The target is 7,8-dihydroneopterin aldolase from Bacteroidia: MTTQIRLDKMKFYAYHGVMEQERNVGNHFTVDLTITAPLEAATRTDALEDTINYAEVFAVVKREMDIPSRLLEHVGGRILASLKASFPQITALEVKVSKMSPPFGGDVESAAVILRETYKA

The starting design is a 94-residue minibinder: GSSRYRTYYFVFERDGKKRFAVLNVEQDEDGRLISVHAVIFLDESIRKRPLPIEELRGKTLDELKAEFKAELRALGATNIRQVPNLFEALKALQ

This is the structural model for those sequences.
């Protein structure tokens, strides 16, 4: 059995950006997250200790999103590192960090980075 | 339902200097205002505020913009105009 937890479109107002004025203005961001972990026991036990609490996951993501970075890759990297440290049972993570209405001169709805990591058990 | 995100940039003059301000807006599929953050650059100070949901309820985007311009005028702004992005706002300050 393969088990995953997804948190889709976690919404933040945050201050990531290369330009100082961009970091002062802030912007709307979303985070999409897929967590792979050995959660099969929870399907039989219905026990909280056999799963990963998605409210705690959100709190980790929010903490990292509340710290400004210049690059989306950097904040995405911090999210991955902090989630793995907080939940050592995670075997894979995928995070998508999206900046809405980016301040370029182009008509672009969003700019996003996707980071994917696998871990040896 | 997906949200729509738009950023509105305004340039203005105050005390003989060029300044800018921003509305970051999230709307739902029906055009209702979901999240609005206002940022006003004044001299060496920056006013930032999220608008509380009570202030957004029942307000159209046009009303939001008109009230924001009135706020800028109350702070001494003149010659207020909208520009399409951050680069144009910064360019207008030069």
């Amino acid at each position: 059995m393969t088990t995953q937890i997804r948190l889709d479109k976690m919404k933040f107002y945050a201050y990531h950006g290369v330009m100082e004025q961009e970091r002062n203005v802030g912007n709307h961001f979303t985070v999409d997250l897929t967590i792979t972990a050995p959660l099969e026991a929870a399907t039989r036990t219905d026990a909280l200790e056999d799963t990963i609490n998605y409210a705690e996951v959100f709190a980790v993501v929010k903490r990292e999103m509340d710290i400004p970075s210049r690059l989306l890759e950097h904040v995405g990297g911090r999210i991955l590192a902090s989630l793995k440290a907080s939940f050592p049972q995670i075997t894979a993570l995928e995070v998508k960090v999206s900046k809405m209405s980016p301040p370029f001169g182009g008509d672009v709805e969003s700019a996003a980075v996707i980071l994917r990591e696998t871990y040896k058990a | 339902g997906s949200s729509r995100y738009r950023t509105y940039y305004f340039v203005f003059e105050r005390d003989g200097k060029k300044r800018f301000a921003v509305l970051n807006v999230e709307q739902d599929e029906d055009g209702r205002l979901i999240s609005v953050h206002a940022v006003i650059f004044l001299d060496e100070s920056i006013r930032k505020r999220p608008l509380p949901i009570e202030e957004l309820r029942g307000k159209t985007l046009d009303e939001l913009k008109a009230e924001f311009k009135a706020e800028l005028r109350a702070l001494g702004a003149t010659n207020i105009r909208q520009v399409p992005n951050l680069f144009e706002a910064l360019k207008a300050l030069q």

The site combines target strand residues (Lys11, Tyr13, His28, Met100), a helical stretch from Gln21 to Val25, and a loop carrying Ser101, Pro103 and Phe104. The binder meets it with its strands and second helix. All structures and effects here come from structure prediction, and no binding has been measured.

## Candidate 1: T7N+H37I+I46L

In the starting binder, Thr7 hydrogen-bonds to target Ser101, His37 rests on target Tyr13, and Ile46 lies against target Asn24. The combination is predicted to be very harmful. No reliable complex emerges, so blame cannot be assigned, and the starting design remains the parent sequence, on which further changes are made.

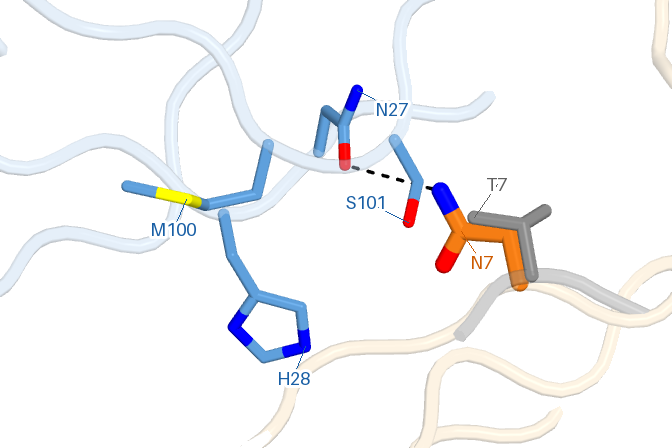
T7N near target His28, Met100 and Ser101, with the old side chain gray, the new one orange and target residues blue. Dashes in these pictures mark polar contacts in a single prediction; the description keeps to bonds found in a majority of the models.

## Candidate 2: D43P

Asp43 sits in a binder loop with no consistent target contact. With proline there, the design is predicted to bind more tightly and becomes the parent sequence. Pro43 makes no lasting contact either, but binder Leu86 gains a backbone hydrogen bond with target Pro103. Proline may stiffen the loop, an indirect effect that the contacts cannot confirm.

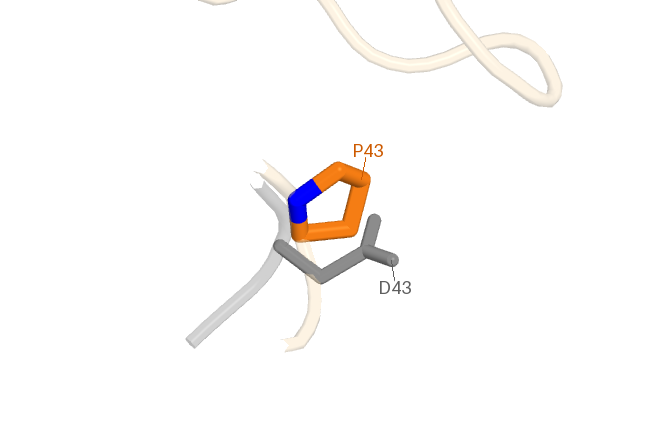
D43P, with no target residue close enough to draw.

## Candidate 3: E26Q+N85M

Binder Glu26, on strand 2, forms a salt bridge with target Lys11, while loop residue Asn85 grazes target Pro103 and Gly105. This candidate is predicted to bind much more weakly. Met85 settles against target Gly105, but Gln26 only skims target Lys11 and His28, and the backbone bond to Pro103 disappears. The lost charge pairing is a plausible contributor.

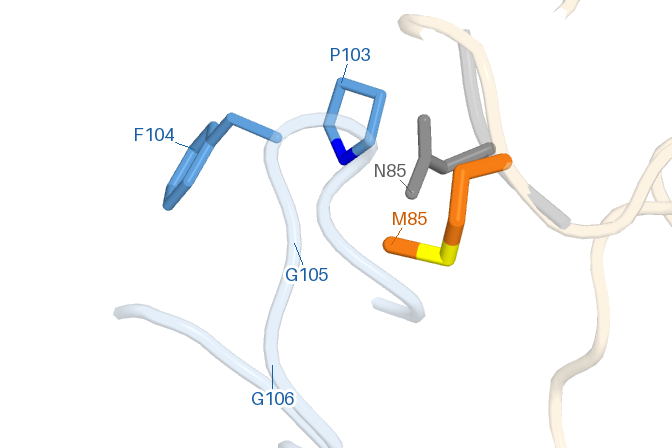
N85M beside target Pro103, Phe104 and Gly105.

## Candidate 4: E26D+L90V

Binder Glu26 pairs with target Lys11, and Leu90, on helix 2, contacts target Gln21. Shortening both is predicted to be harmful. Each keeps its partner, and Asp26 also meets target His28. However, binder Thr7 and Leu86 lose their hydrogen bonds to the target loop, although binder Tyr5 picks up Ser101. Shorter side chains may shift how the binder sits.

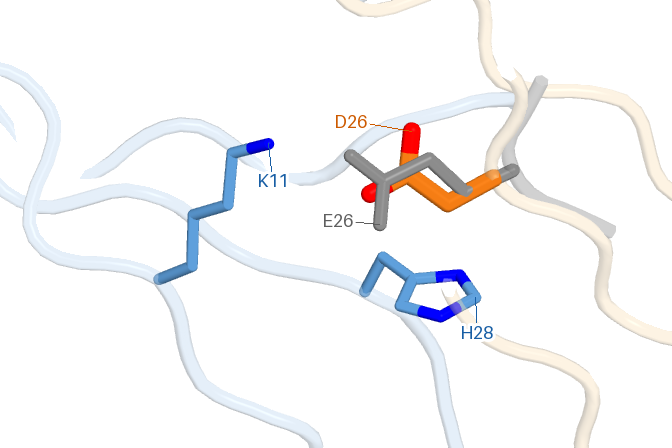
E26D with target Lys11 and His28.

## Candidate 5: S35D+F41V+N85S

On binder strand 3, Ser35 hydrogen-bonds to target His28 and Phe41 covers target Asn24 and Val25; Asn85 brushes the target loop. Together the changes are predicted to be helpful, and all enter the parent sequence.

Asp35 keeps the bond to His28, while Val41 and Ser85 make only glancing contact. Binder Phe20 now reaches target Val25, and binder Lys48 moves its packing from target Asn24 to Tyr15. A carboxylate may suit the histidine, or the smaller valine may let neighbors approach; neither is tested alone.

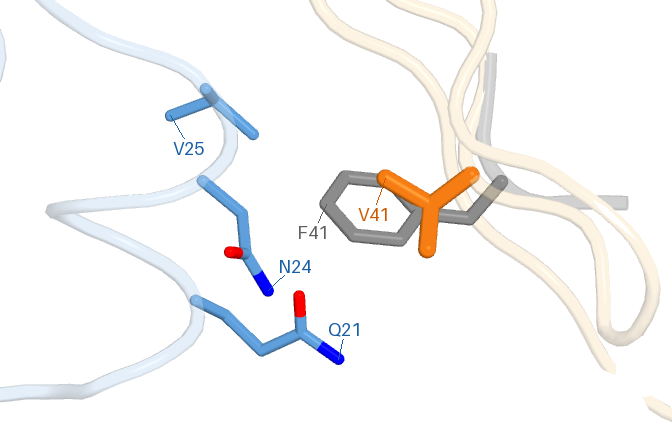
F41V near target Gln21, Asn24 and Val25.

## Candidate 6: V25L+L86N

Binder Val25 hardly reaches target His28, whereas Leu86 nestles against target Met19, Glu22 and Pro103. The pair is predicted to be strongly harmful, leaving no dependable binding arrangement. Polar asparagine probably fits poorly against methionine and proline, though V25L may contribute.

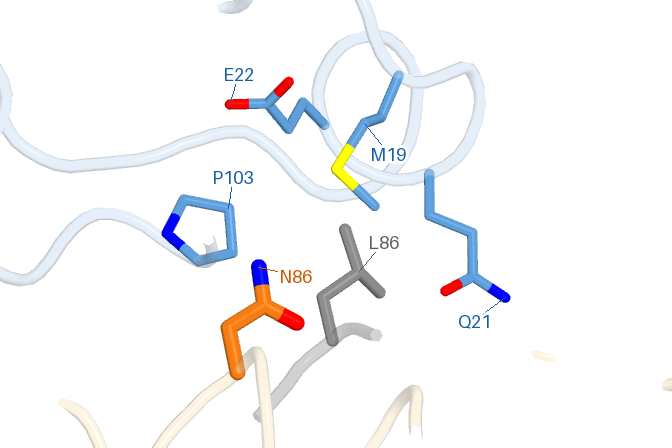
L86N among target Met19, Glu22 and Pro103.

## Candidate 7: T7S+K48R

Binder Thr7 bonds to target Ser101. Lys48, on strand 4, lies on target Tyr15 and hydrogen-bonds to the backbone of target Asn24. The candidate is predicted to bind more tightly and is the new parent sequence.

Arg48 preserves the lysine's contacts. Ser7 largely releases Ser101, but the backbones of binder Tyr5 and Arg6 bond to it instead, and binder Phe87 gains a backbone bond with target Pro103. Removing threonine's methyl group may let strand 1 settle differently, although arginine could share the credit.

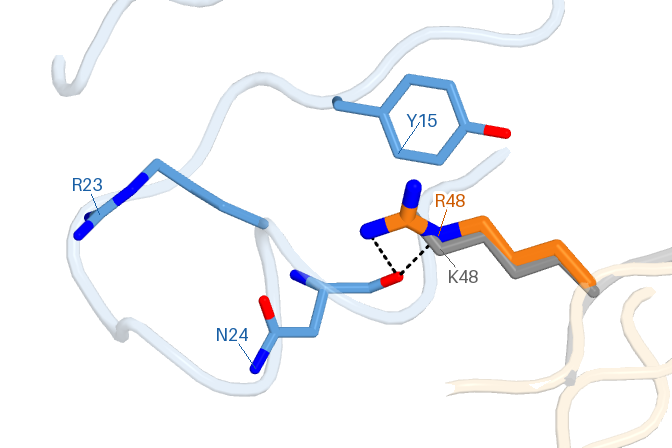
K48R beside target Tyr15, Arg23 and Asn24.

## Candidate 8: Y5Q

Binder Tyr5 lies across target His28 and Met100, its backbone bonded to Ser101. Glutamine alone is predicted to be very harmful. It retains those contacts, yet binder Arg6 loses target Ser101, and Phe87 leaves target Met19 and Phe104. The broad aromatic ring may hold an orientation on which distant contacts depend.

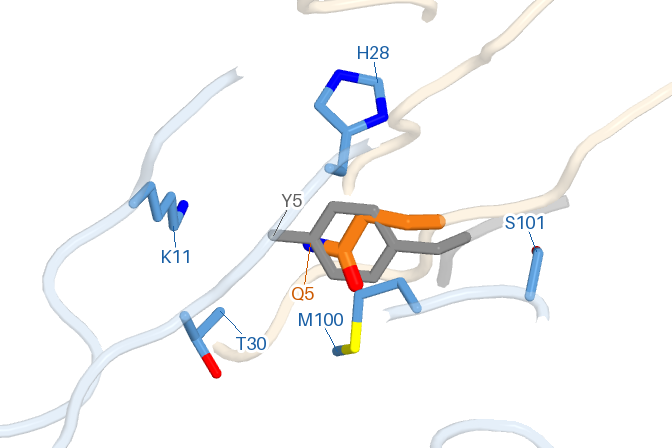
Y5Q with target His28, Met100 and Ser101.

## Candidate 9: D15G+N24R+H37N

Binder Asn24 hydrogen-bonds to target Tyr13 and the Gly26 backbone, His37 also contacts Tyr13, and loop residue Asp15 has no regular partner. This design is predicted to bind far more weakly. Arg24 and Asn37 both touch Tyr13, and the Gly26 bond survives, but the hydrogen bond to Tyr13 is gone. That loss may be part of the cause.

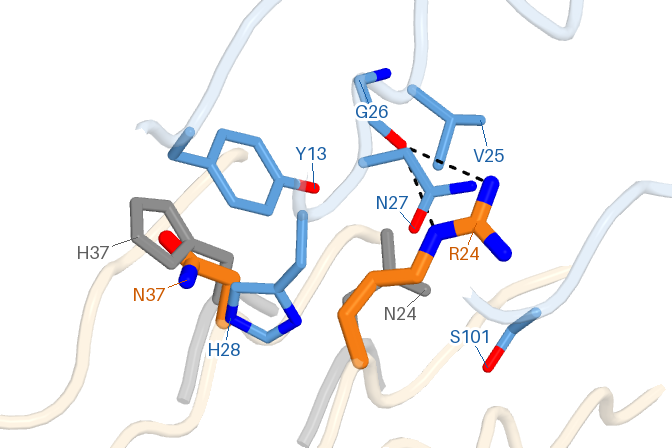
N24R+H37N around target Tyr13, Gly26 and Asn27.

## Candidate 10: Y5L+L86A

Binder Tyr5 covers target His28 and Met100, while Leu86 meets target Met19, Glu22 and Pro103. Shrinking both is predicted to be severely harmful. The binder cannot be placed with confidence, perhaps because separate packing patches weaken at once.

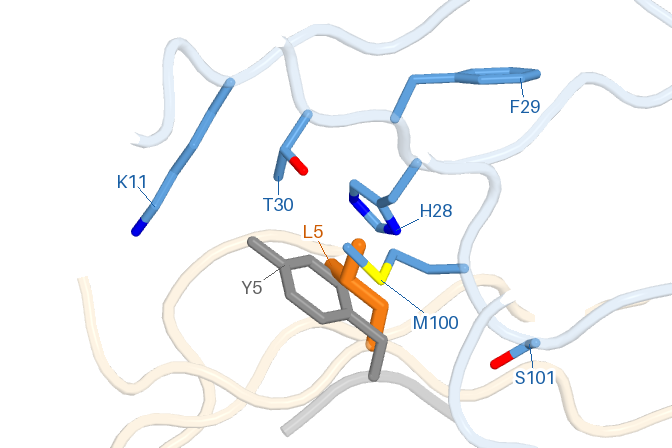
Y5L, laid onto the parent sequence's pose, near target His28, Met100 and Ser101.

## Candidate 11: H37S

His37, on binder strand 3, leans on target Tyr13. With serine as the only change, the design is predicted to bind much more weakly. Ser37 scarcely reaches the tyrosine, binder Asn24 stops packing against it, and binder Tyr5 and Arg6 lose their bonds to target Ser101. The histidine ring seems to provide a supporting surface that serine cannot.

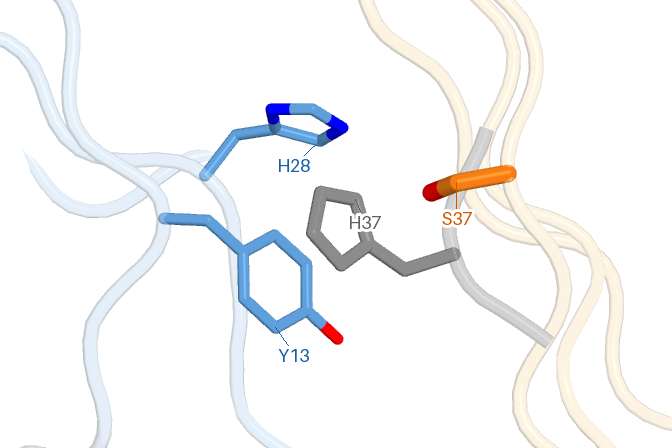
H37S with target Tyr13 and His28.

## Candidate 12: N24I

Binder Asn24, on strand 2, links target Tyr13 and Gly26 through hydrogen bonds. Isoleucine is predicted to be harmful. It contacts target Tyr13 and Val25 but forms neither bond, and binder Tyr5, Arg6 and Phe87 lose their backbone bonds to the target loop. Nonpolar packing apparently cannot replace the amide's polar interactions.

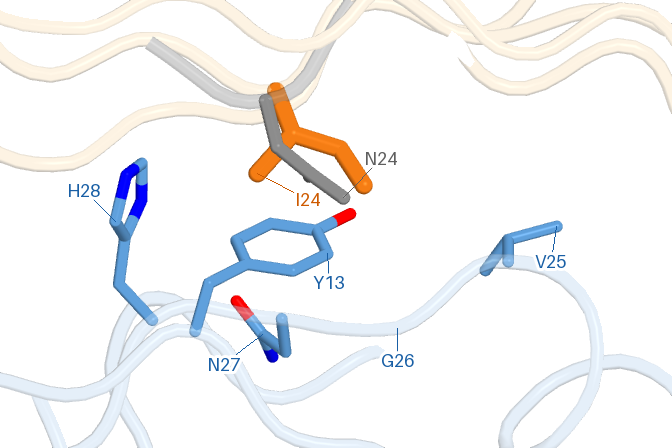
N24I near target Tyr13, Val25 and Gly26.

## Candidate 13: N24T+H37L+F87M

Binder Asn24 and His37 share target Tyr13, while Phe87 sits against target Met19, Pro103 and Phe104. Replacing them together is predicted to be very harmful, and no trustworthy complex results. This agrees with the single changes at positions 24 and 37, but leaves the effect of F87M unknown.

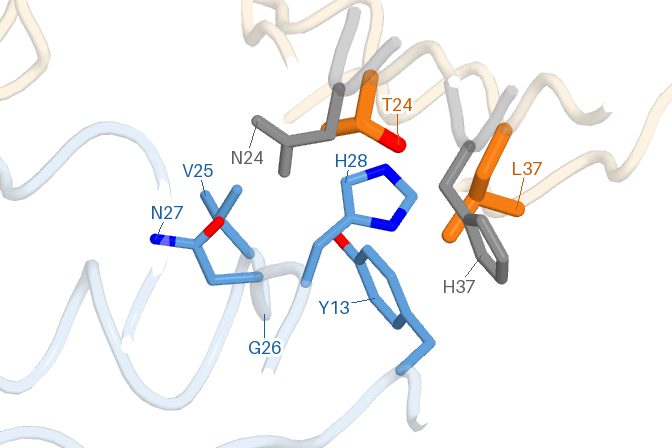
N24T+H37L beside target Tyr13, Gly26 and His28.

## Candidate 14: V22F+V39D+L90V

Binder Val22 and Val39 both contact target Val25, and Leu90 meets target Gln21. The candidate is predicted to bind more weakly. Phe22 and Val90 keep their partners, but Asp39 disengages, and binder Arg6 loses target Ser101. A charge probably suits the nonpolar Val25 patch poorly, although L90V, also present in candidate 4, may matter.

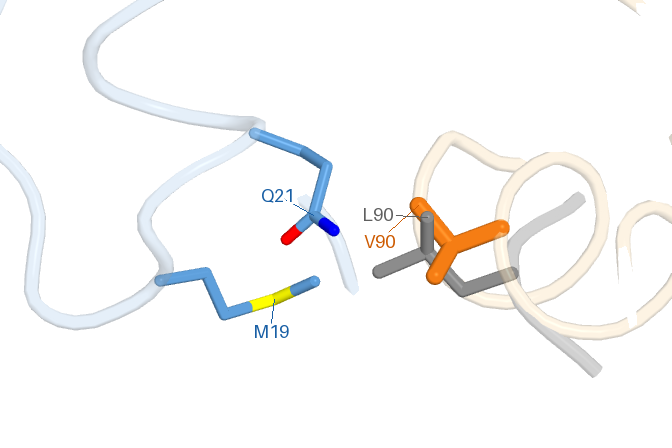
L90V with target Met19 and Gln21.

## Candidate 15: Y5V+N24M+V41I

Binder Tyr5 spans target His28 and Met100, binder Asn24 bonds to target Tyr13 and Gly26, and Val41 skims target Gln21 and Val25. This set is predicted to be strongly harmful. Val5 keeps only Met100, Met24 packs broadly without hydrogen bonds, and Ile41 stays marginal. A new salt bridge from binder Arg4 to target Asp107 apparently cannot offset losing the ring and the amide.

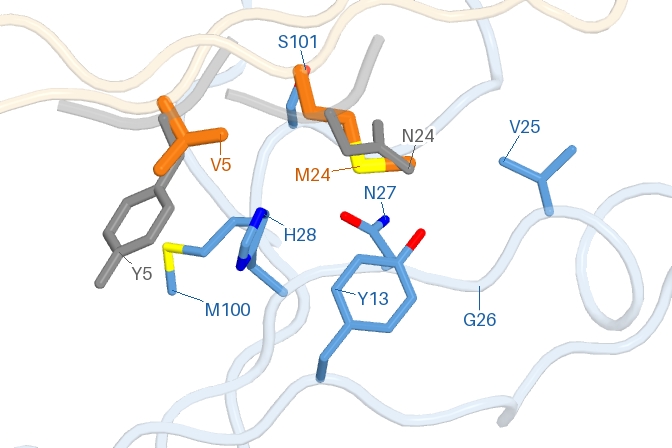
Y5V+N24M among target Tyr13, Gly26, His28 and Met100.

## Candidate 16: H37V+V41T+L90T

Binder His37 contacts target Tyr13, Val41 lies at the interface's edge, and Leu90 touches target Gln21. The resulting design is predicted to bind far more weakly. Val37 and Thr90 keep their partners and Thr41 has none, while binder Phe87 loses target Met19, Phe104 and its backbone bond to Pro103. Merely touching Tyr13 may be insufficient, but the local contacts do not explain these losses.

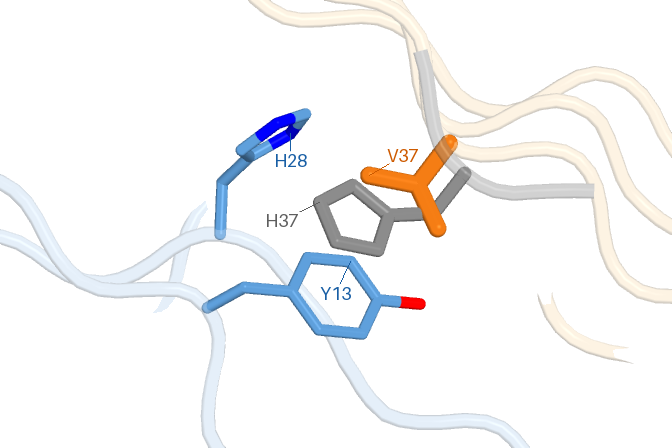
H37V near target Tyr13 and His28.

## The resulting design

Candidate 7 is the best overall. It carries T7S+S35D+F41V+D43P+K48R+N85S and is predicted to bind much more tightly than the start, with a confidently modelled interface.

Its sequence is: GSSRYRSYYFVFERDGKKRFAVLNVEQDEDGRLIDVHAVIVLPESIRRRPLPIEELRGKTLDELKAEFKAELRALGATNIRQVPSLFEALKALQ

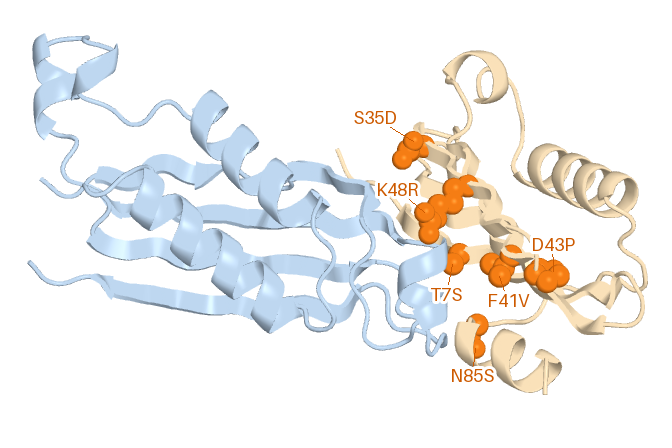
The final complex, with the target pale blue, the binder pale orange and side chains that differ from the start as orange spheres.

## What the target wants

The predictions favor an aromatic tyrosine at binder position 5 over target His28 and Met100, a small amide at 24 bonding to target Tyr13 and Gly26, and histidine at 37 against Tyr13. Single changes support each preference.

With less certainty, since the evidence comes from combinations, they favor large hydrophobic residues at binder positions 86 and 87 against target Met19 and the Pro103 loop, glutamate at 26 for target Lys11, a nonpolar residue at 39 for target Val25, and leucine at 90 for target Gln21. Binder Pro43 is predicted to help from outside the interface, while Ser7, Asp35, Val41, Arg48 and Ser85 are supported only in their groups.

The predictions disfavor removing the rings at binder positions 5 and 37, trading the hydrogen bonds at 24 for bulk, and putting polar groups on the nonpolar patches. Changes that keep their local contacts but loosen the backbone bonds to target Ser101 and Pro103 also tend to weaken predicted binding.